Interviewer: How does this 63-residue minibinder sit on its target, the CRISPR-associated endoribonuclease Cas2 from Bacillota?

Starting design: MMSDKETMKRFEQIFLGLGGNSELMKAFIKFLARGAKRESSRESKVYRAAAEKLEKLFKEEQQ

Target: MSGKMKYYLVCYDIREPKRWKKCFRLMKGYGERIQYSVFQCYLSERAMAQLRWELAKILSKEDSLLIAPIYAPDQNKIIQWNMSAEWSPDRERFKTL

Folding the sequences together gives this model.
Amino acid sequence: MSGKMKYYLVCYDIREPKRWKKCFRLMKGYGERIQYSVFQCYLSERAMAQLRWELAKILSKEDSLLIAPIYAPDQNKIIQWNMSAEWSPDRERFKTL
Amino acid sequence: MMSDKETMKRFEQIFLGLGGNSELMKAFIKFLARGAKRESSRESKVYRAAAEKLEKLFKEEQQ
């Protein structure tokens, strides 16, 4: 087993409609849709790594992605991929799970 | 499909599950606020309501 299963929040902000639809189809295979661009996933570390790789093939420089582990209180994890270019702090912030 | 109220509950549960990480909590709030501006009027109402509620909850956690 490559790791225990964890819950993840996955949110994306994709400007181009064709990439948006492609991401949406991908995400339906990985998790539960809460809203159009907001998913909760229950994945191993290997499955999350595969998802990140597939998202990287879809996403463009102008798109934003937020991936965060969802834990009980007292756990701290940060995941952030590209932020929108109009964000002042974090256009290329990229963090591990 | 989930109702707006159930969607709000799920967003709140996720928010609290970020483990008190202020930066992730802020990032999620900012994402919802941006969605409120970009989505259709119906969907933007859910995103707006969520951003407002979670921002209030975030401020209470800091007191």

Designer: Its first two helices cover a strand surface, with Phe11, Ile14, Phe28 and Phe31 over target Leu9, Cys11, Ile34 and Val38. Binder Arg10 pairs with target Glu32, and Arg34 and Arg38 with target Asp13. All structures and outcomes here come from computed predictions, not from measurements of binding.

Interviewer: Each step modifies the running best. What comes of p.Lys9Glu, p.Leu24Ala and p.Glu43Asp?

Designer: Leu24 touches target Ala68, Glu43 meets target Tyr36, and Lys9 has no steady partner. The variant ranks better and is kept. The pose shifts, Ala24 meets target Leu97, and Asp43 retains the tyrosine. The smaller side chains may let the binder resettle, but no substitution is isolated.

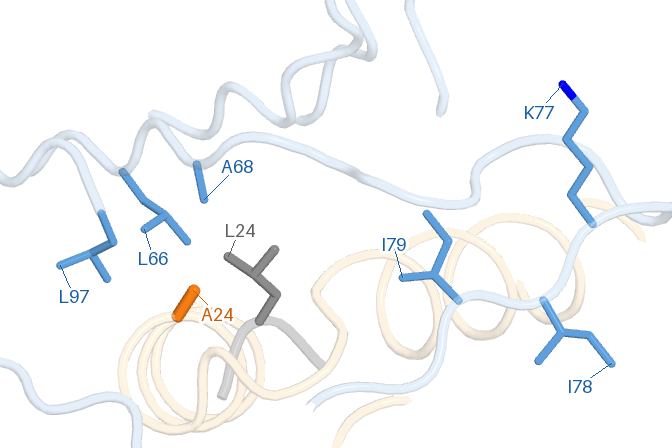
Binder p.Leu24Ala near target Ala68 and Leu97, with the old side chain gray, the new orange and target residues blue. Here and below, any dashes link polar atoms that lie close in one sampled model; the description keeps to bonds found in a majority of the models.

Interviewer: And p.Asp4Ala, p.Glu39Gln and p.Tyr47Phe?

Designer: Only Tyr47 has a steady contact, with target Gln35. The rank is about level, so the running best stays. Phe47 preserves that contact, apparently without needing a hydroxyl, and Gln39 grazes target Tyr36.

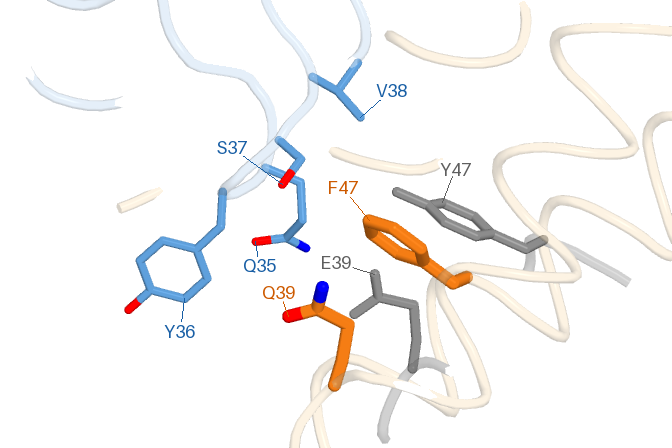
Binder p.Tyr47Phe and p.Glu39Gln beside target Gln35 and Tyr36.

Interviewer: What about p.Phe11Ile, p.Glu23Asp and p.Ala27Asn?

Designer: Phe11 covers target Ile34, Gln35 and Val38, Glu23 brushes target Leu97, and Ala27 meets target Leu66. This is a far poorer predicted binder, with no reliable placement. Lost packing or a polar amide against leucine could be responsible.

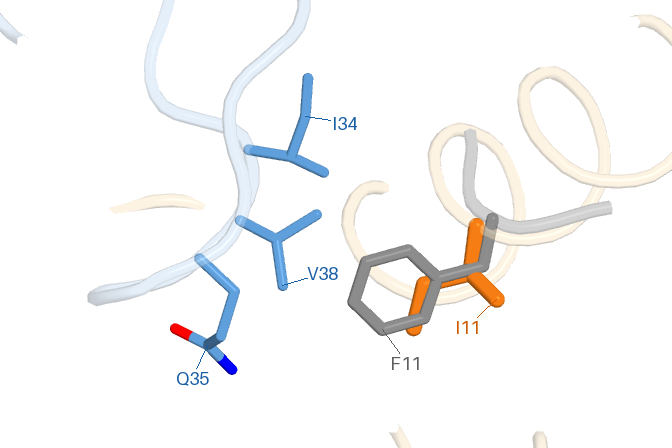
Binder p.Phe11Ile, overlaid on the earlier pose, near target Ile34, Gln35 and Val38.

Interviewer: What does p.Gly35Met do?

Designer: Gly35, in the second helix, has no lasting contact. The substitution is predicted to be helpful and carries forward. Met35 rests against target Asp13, plausibly filling empty space, although binder Asp43 leaves target Tyr36.

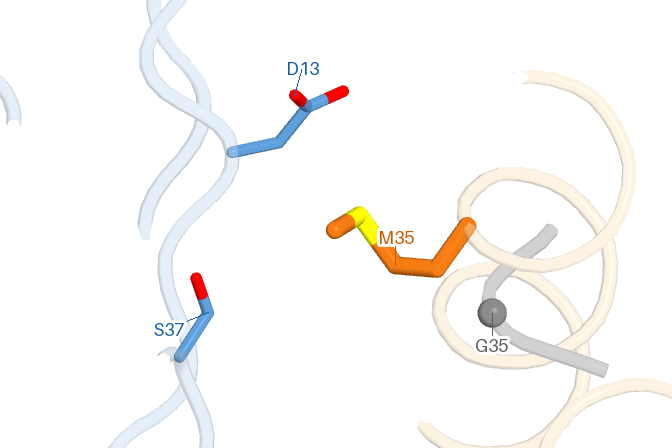
Binder p.Gly35Met beside target Asp13 and Ser37.

Interviewer: How about p.Ile14Val, p.Phe31Trp and p.Glu55Asp?

Designer: Ile14 touches target Leu9 and Ile70, Phe31 covers target Cys11, Tyr12 and Val38, and Glu55 is unengaged. The step ranks far worse. Both packing positions keep their partners, and Trp31 adds target Ser37 and a hydrogen bond to the target's Tyr12 backbone. The pose shifts, but the contacts do not explain the drop.

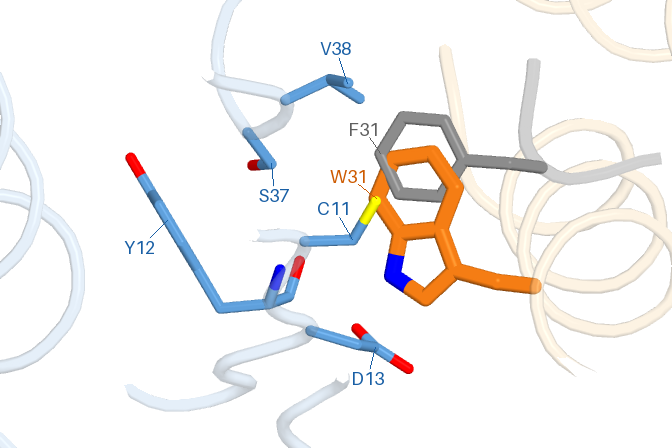
Binder p.Phe31Trp among target Cys11, Tyr12, Ser37 and Val38.

Interviewer: And p.Met35Leu?

Designer: Met35 lies against target Asp13. With leucine, the design is expected to be a weaker binder. Leu35 touches target Asp13 and Ser37, but the pose moves, taking binder Phe31 off target Val38 and onto Ser64, Leu65 and Leu66. A branched chain may fit less easily than flexible methionine.

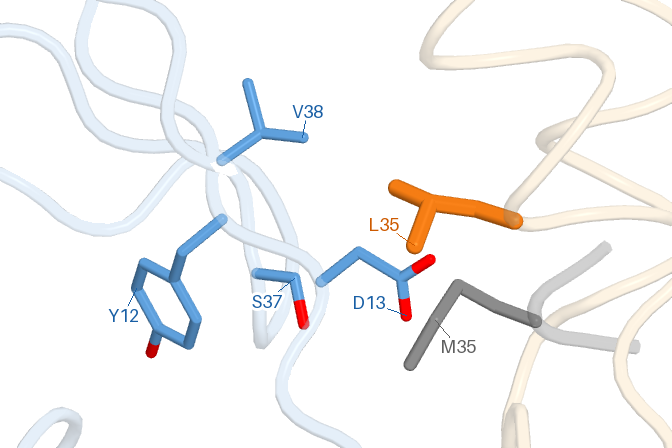
Binder p.Met35Leu near target Asp13 and Ser37.

Interviewer: What follows from p.Lys53Leu?

Designer: Lys53, in the third helix, has no steady target partner. The change is predicted to be harmless, without a gain, and is left behind. The pose shifts, but leucine is equally unengaged, which probably explains the tie.

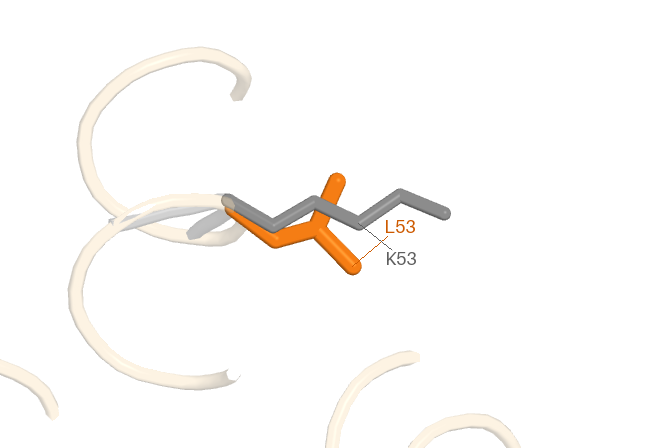
Binder p.Lys53Leu, with the old binder overlaid on the new pose and no target residue nearby.

Interviewer: Take p.Glu23Leu, p.Ile29Gln and p.Tyr47Phe.

Designer: Tyr47 touches target Gln35, while the others lack steady contacts. The result is less likely to bind, by the model. In a shifted pose, Leu23 reaches target Leu97, Phe47 keeps its partner and Gln29 stays free, leaving no evident cause.

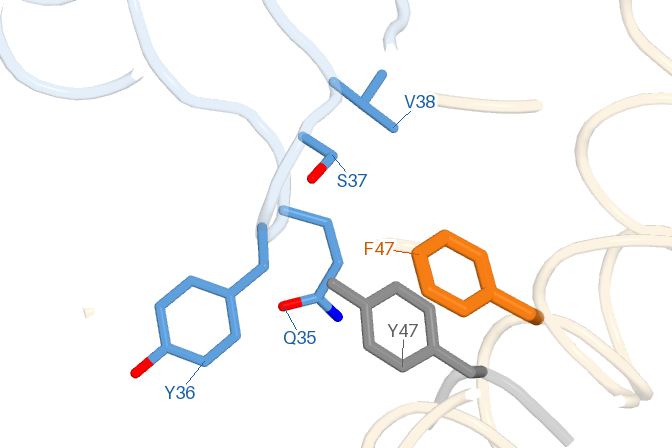
Binder p.Tyr47Phe beside target Gln35 and Tyr36.

Interviewer: What of p.Leu18Asp, p.Ile29Ala and p.Arg34Gln?

Designer: Leu18 meets target Ile70, Arg34 forms a salt bridge with target Asp13, and Ile29 is unengaged. Together they are predicted to be very harmful, and the pose becomes uncertain. Putting charge against a hydrophobic patch and removing a salt bridge are both plausible causes.

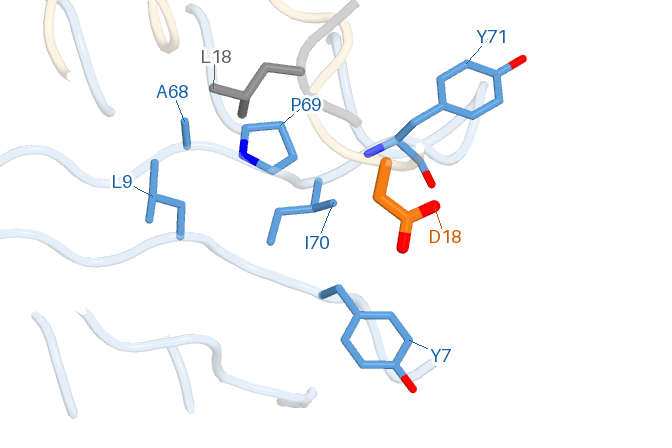
Binder p.Leu18Asp, overlaid on the earlier pose, near target Leu9 and Ile70.

Interviewer: And p.Phe11Met, p.Ser41Gly and p.Tyr47Phe?

Designer: Phe11 lies on target Ile34 and Val38, Tyr47 on target Gln35, and loop residue Ser41 has no partner. This better predicted binder becomes the running best. Met11 touches target Ile34 and Gln35, while binder Met35, Glu39, Asp43 and Phe47 all gain target Tyr36. Enclosing that ring may be the benefit, though the credit belongs to the set.

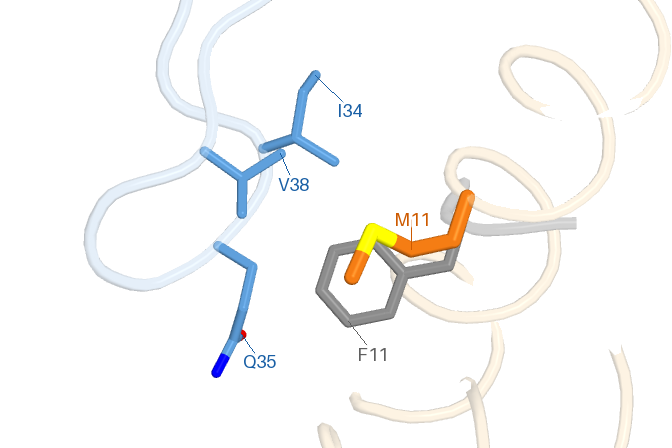
Binder p.Phe11Met near target Ile34, Gln35 and Val38.

Interviewer: How does p.Met35Asn fare?

Designer: Met35 now spans target Asp13 and Tyr36. Asparagine ranks far worse. It only skims the aspartate, and binder Glu39 and Asp43 lose the tyrosine too. It seems too short and polar to stand in for methionine.

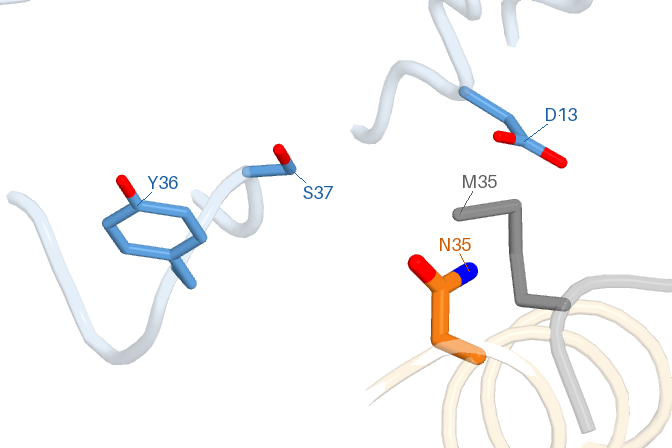
Binder p.Met35Asn beside target Asp13 and Tyr36.

Interviewer: And p.Arg38Asp?

Designer: Arg38 bridges to target Asp13 and lies against target Arg15 despite their like charges. The variant is expected to be a much weaker binder. Asp38 holds no steady contact, and neighbouring contacts loosen, probably because it lacks both the reach and the charge for the bridge.

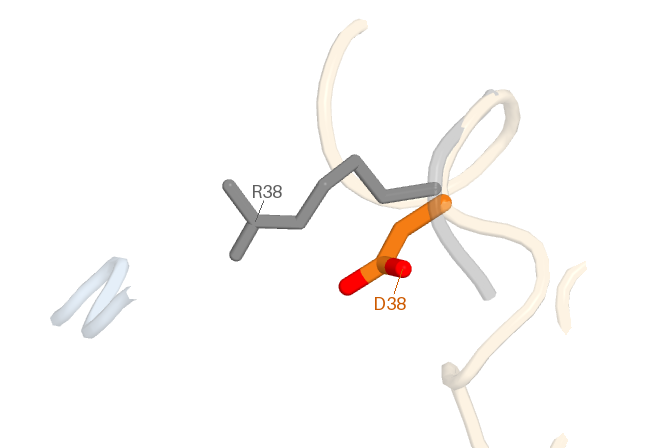
Binder p.Arg38Asp, with the old binder overlaid on the new pose and no target residue close enough to draw.

Interviewer: What about p.Leu18Ile, p.Phe31Trp and p.Phe47His?

Designer: Leu18 grazes target Leu9 and Ala68 through Tyr71. Phe31 covers target Cys11 through Asp13 and Val38, and Phe47 meets target Gln35 and Tyr36. By the model, binding is far less likely. Ile18 touches target Ile70, His47 keeps both partners, and Trp31 trades target Asp13 for Ser37. Tryptophan recurs in a large loss, suggesting excess bulk, but is not tested alone.

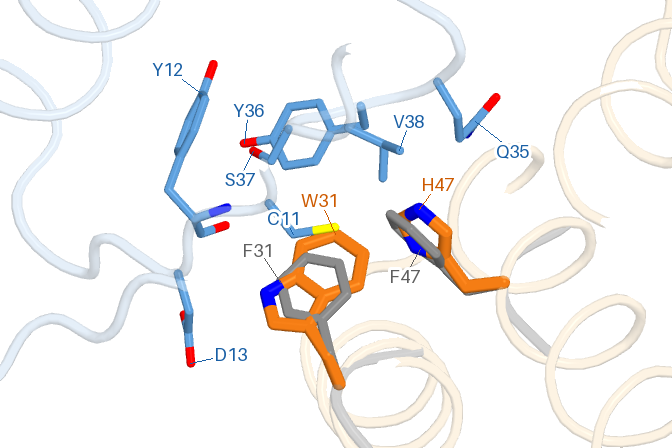
Binder p.Phe31Trp and p.Phe47His near target Cys11 and Tyr36, with the old binder overlaid on the new pose.

Interviewer: Consider p.Arg38Tyr, p.Val46Ser and p.Phe47Tyr.

Designer: Arg38 engages target Asp13 and Arg15, Val46 touches target Gln35, and Phe47 spans target Gln35 and Tyr36. This makes a far poorer predicted binder. The pose shifts, Tyr38 keeps only the arginine, Ser46 barely reaches the glutamine, and Tyr47 loses the tyrosine. The missing salt bridge and thinner packing may both matter.

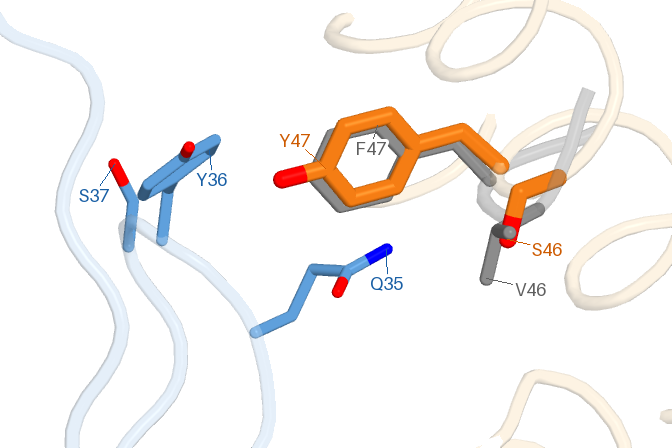
Binder p.Phe47Tyr and p.Val46Ser near target Gln35 and Tyr36, with the old binder overlaid on the new pose.

Interviewer: And p.Glu39Gln, p.Lys53Leu and p.Glu61Gln?

Designer: Only Glu39 has a steady partner, target Tyr36. The step ranks better, and all three are kept. Gln39 retains that contact, the other two stay free, and binder Met11 loses target Ile34. These contacts leave the gain unexplained.

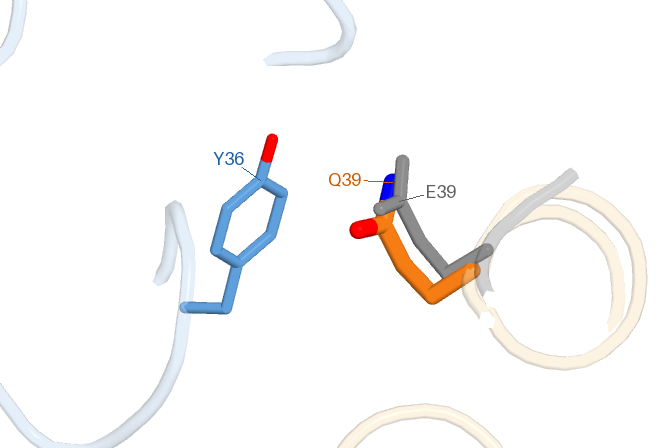
Binder p.Glu39Gln beside target Tyr36.

Interviewer: What happens with p.Arg10Trp, p.Ile14Leu and p.Met35Lys?

Designer: Arg10 bridges to target Glu32 and touches Ile34. Ile14 covers target Leu9, Ile34 and Ile70, and Met35 spans target Asp13 and Tyr36. The combination is predicted to be very harmful. In a shifted pose, Trp10 loses the bridge, Leu14 swaps target Ile70 for Gln40, and Lys35 pairs with the aspartate but leaves the tyrosine. The new salt bridge apparently cannot offset the losses.

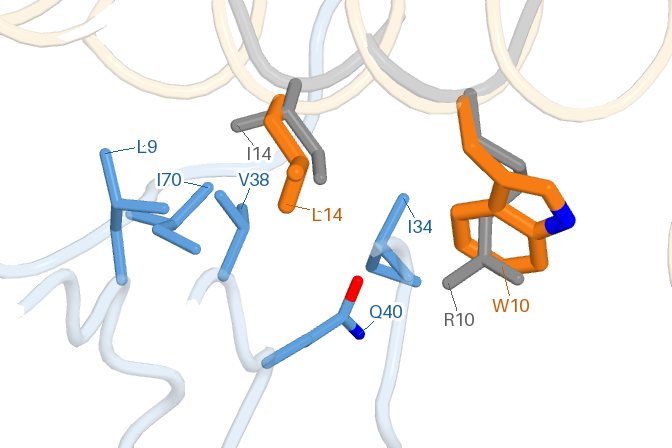
Binder p.Ile14Leu and p.Arg10Trp near target Leu9, Ile34 and Gln40, with the old binder overlaid on the new pose.

Interviewer: And p.Phe31Met, p.Arg38Val and p.Asp43Arg?

Designer: Phe31 covers target Cys11 through Asp13 and Val38, Arg38 engages target Asp13 and Arg15, and Asp43 hydrogen-bonds to target Gln35. The variant ranks worse. As the pose moves, Met31 exchanges target Val38 for Ser64 and Leu66, Val38 of the binder only brushes target Arg15, and Arg43 meets target Tyr36 near Arg33. The lost bridge and new repulsion may contribute.

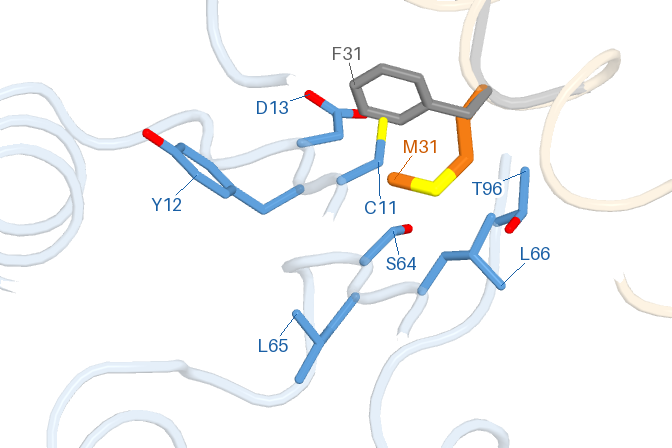
Binder p.Phe31Met near target Cys11, Ser64 and Leu66, with the old binder overlaid on the new pose.

Interviewer: Which design leads overall?

Designer: The one carrying p.Lys9Glu, p.Phe11Met, p.Leu24Ala, p.Gly35Met, p.Glu39Gln, p.Ser41Gly, p.Glu43Asp, p.Tyr47Phe, p.Lys53Leu and p.Glu61Gln. It ranks far better than the start, with a confidently predicted interface.

Its sequence: MMSDKETMERMEQIFLGLGGNSEAMKAFIKFLARMAKRQSGRDSKVFRAAAELLEKLFKEQQQ

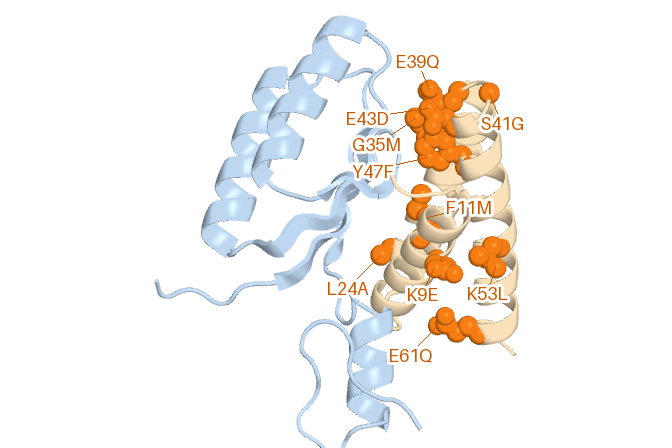
The whole final complex, with the target pale blue, the binder pale orange and side chains that differ from the start as orange spheres.

Interviewer: What does this target want from a binder?

Designer: The predictions favor a hydrophobic centre, with binder Met11, Ile14, Ala27, Phe28 and Phe31 over target Leu9, Cys11, Ile34, Val38 and Leu66. Arginines flank it, at position 10 for target Glu32 and at 34 and 38 for target Asp13. Binder Met35, Gln39, Asp43, Val46 and Phe47 gather around target Gln35 and Tyr36.

The clearest evidence, from single substitutions, favors long, flexible methionine at 35 over glycine, leucine or asparagine, and arginine over aspartate at 38. More tentatively, the combined steps argue against tryptophan at 31, charged or polar residues at 18 and 27, and giving up any of those arginine salt bridges.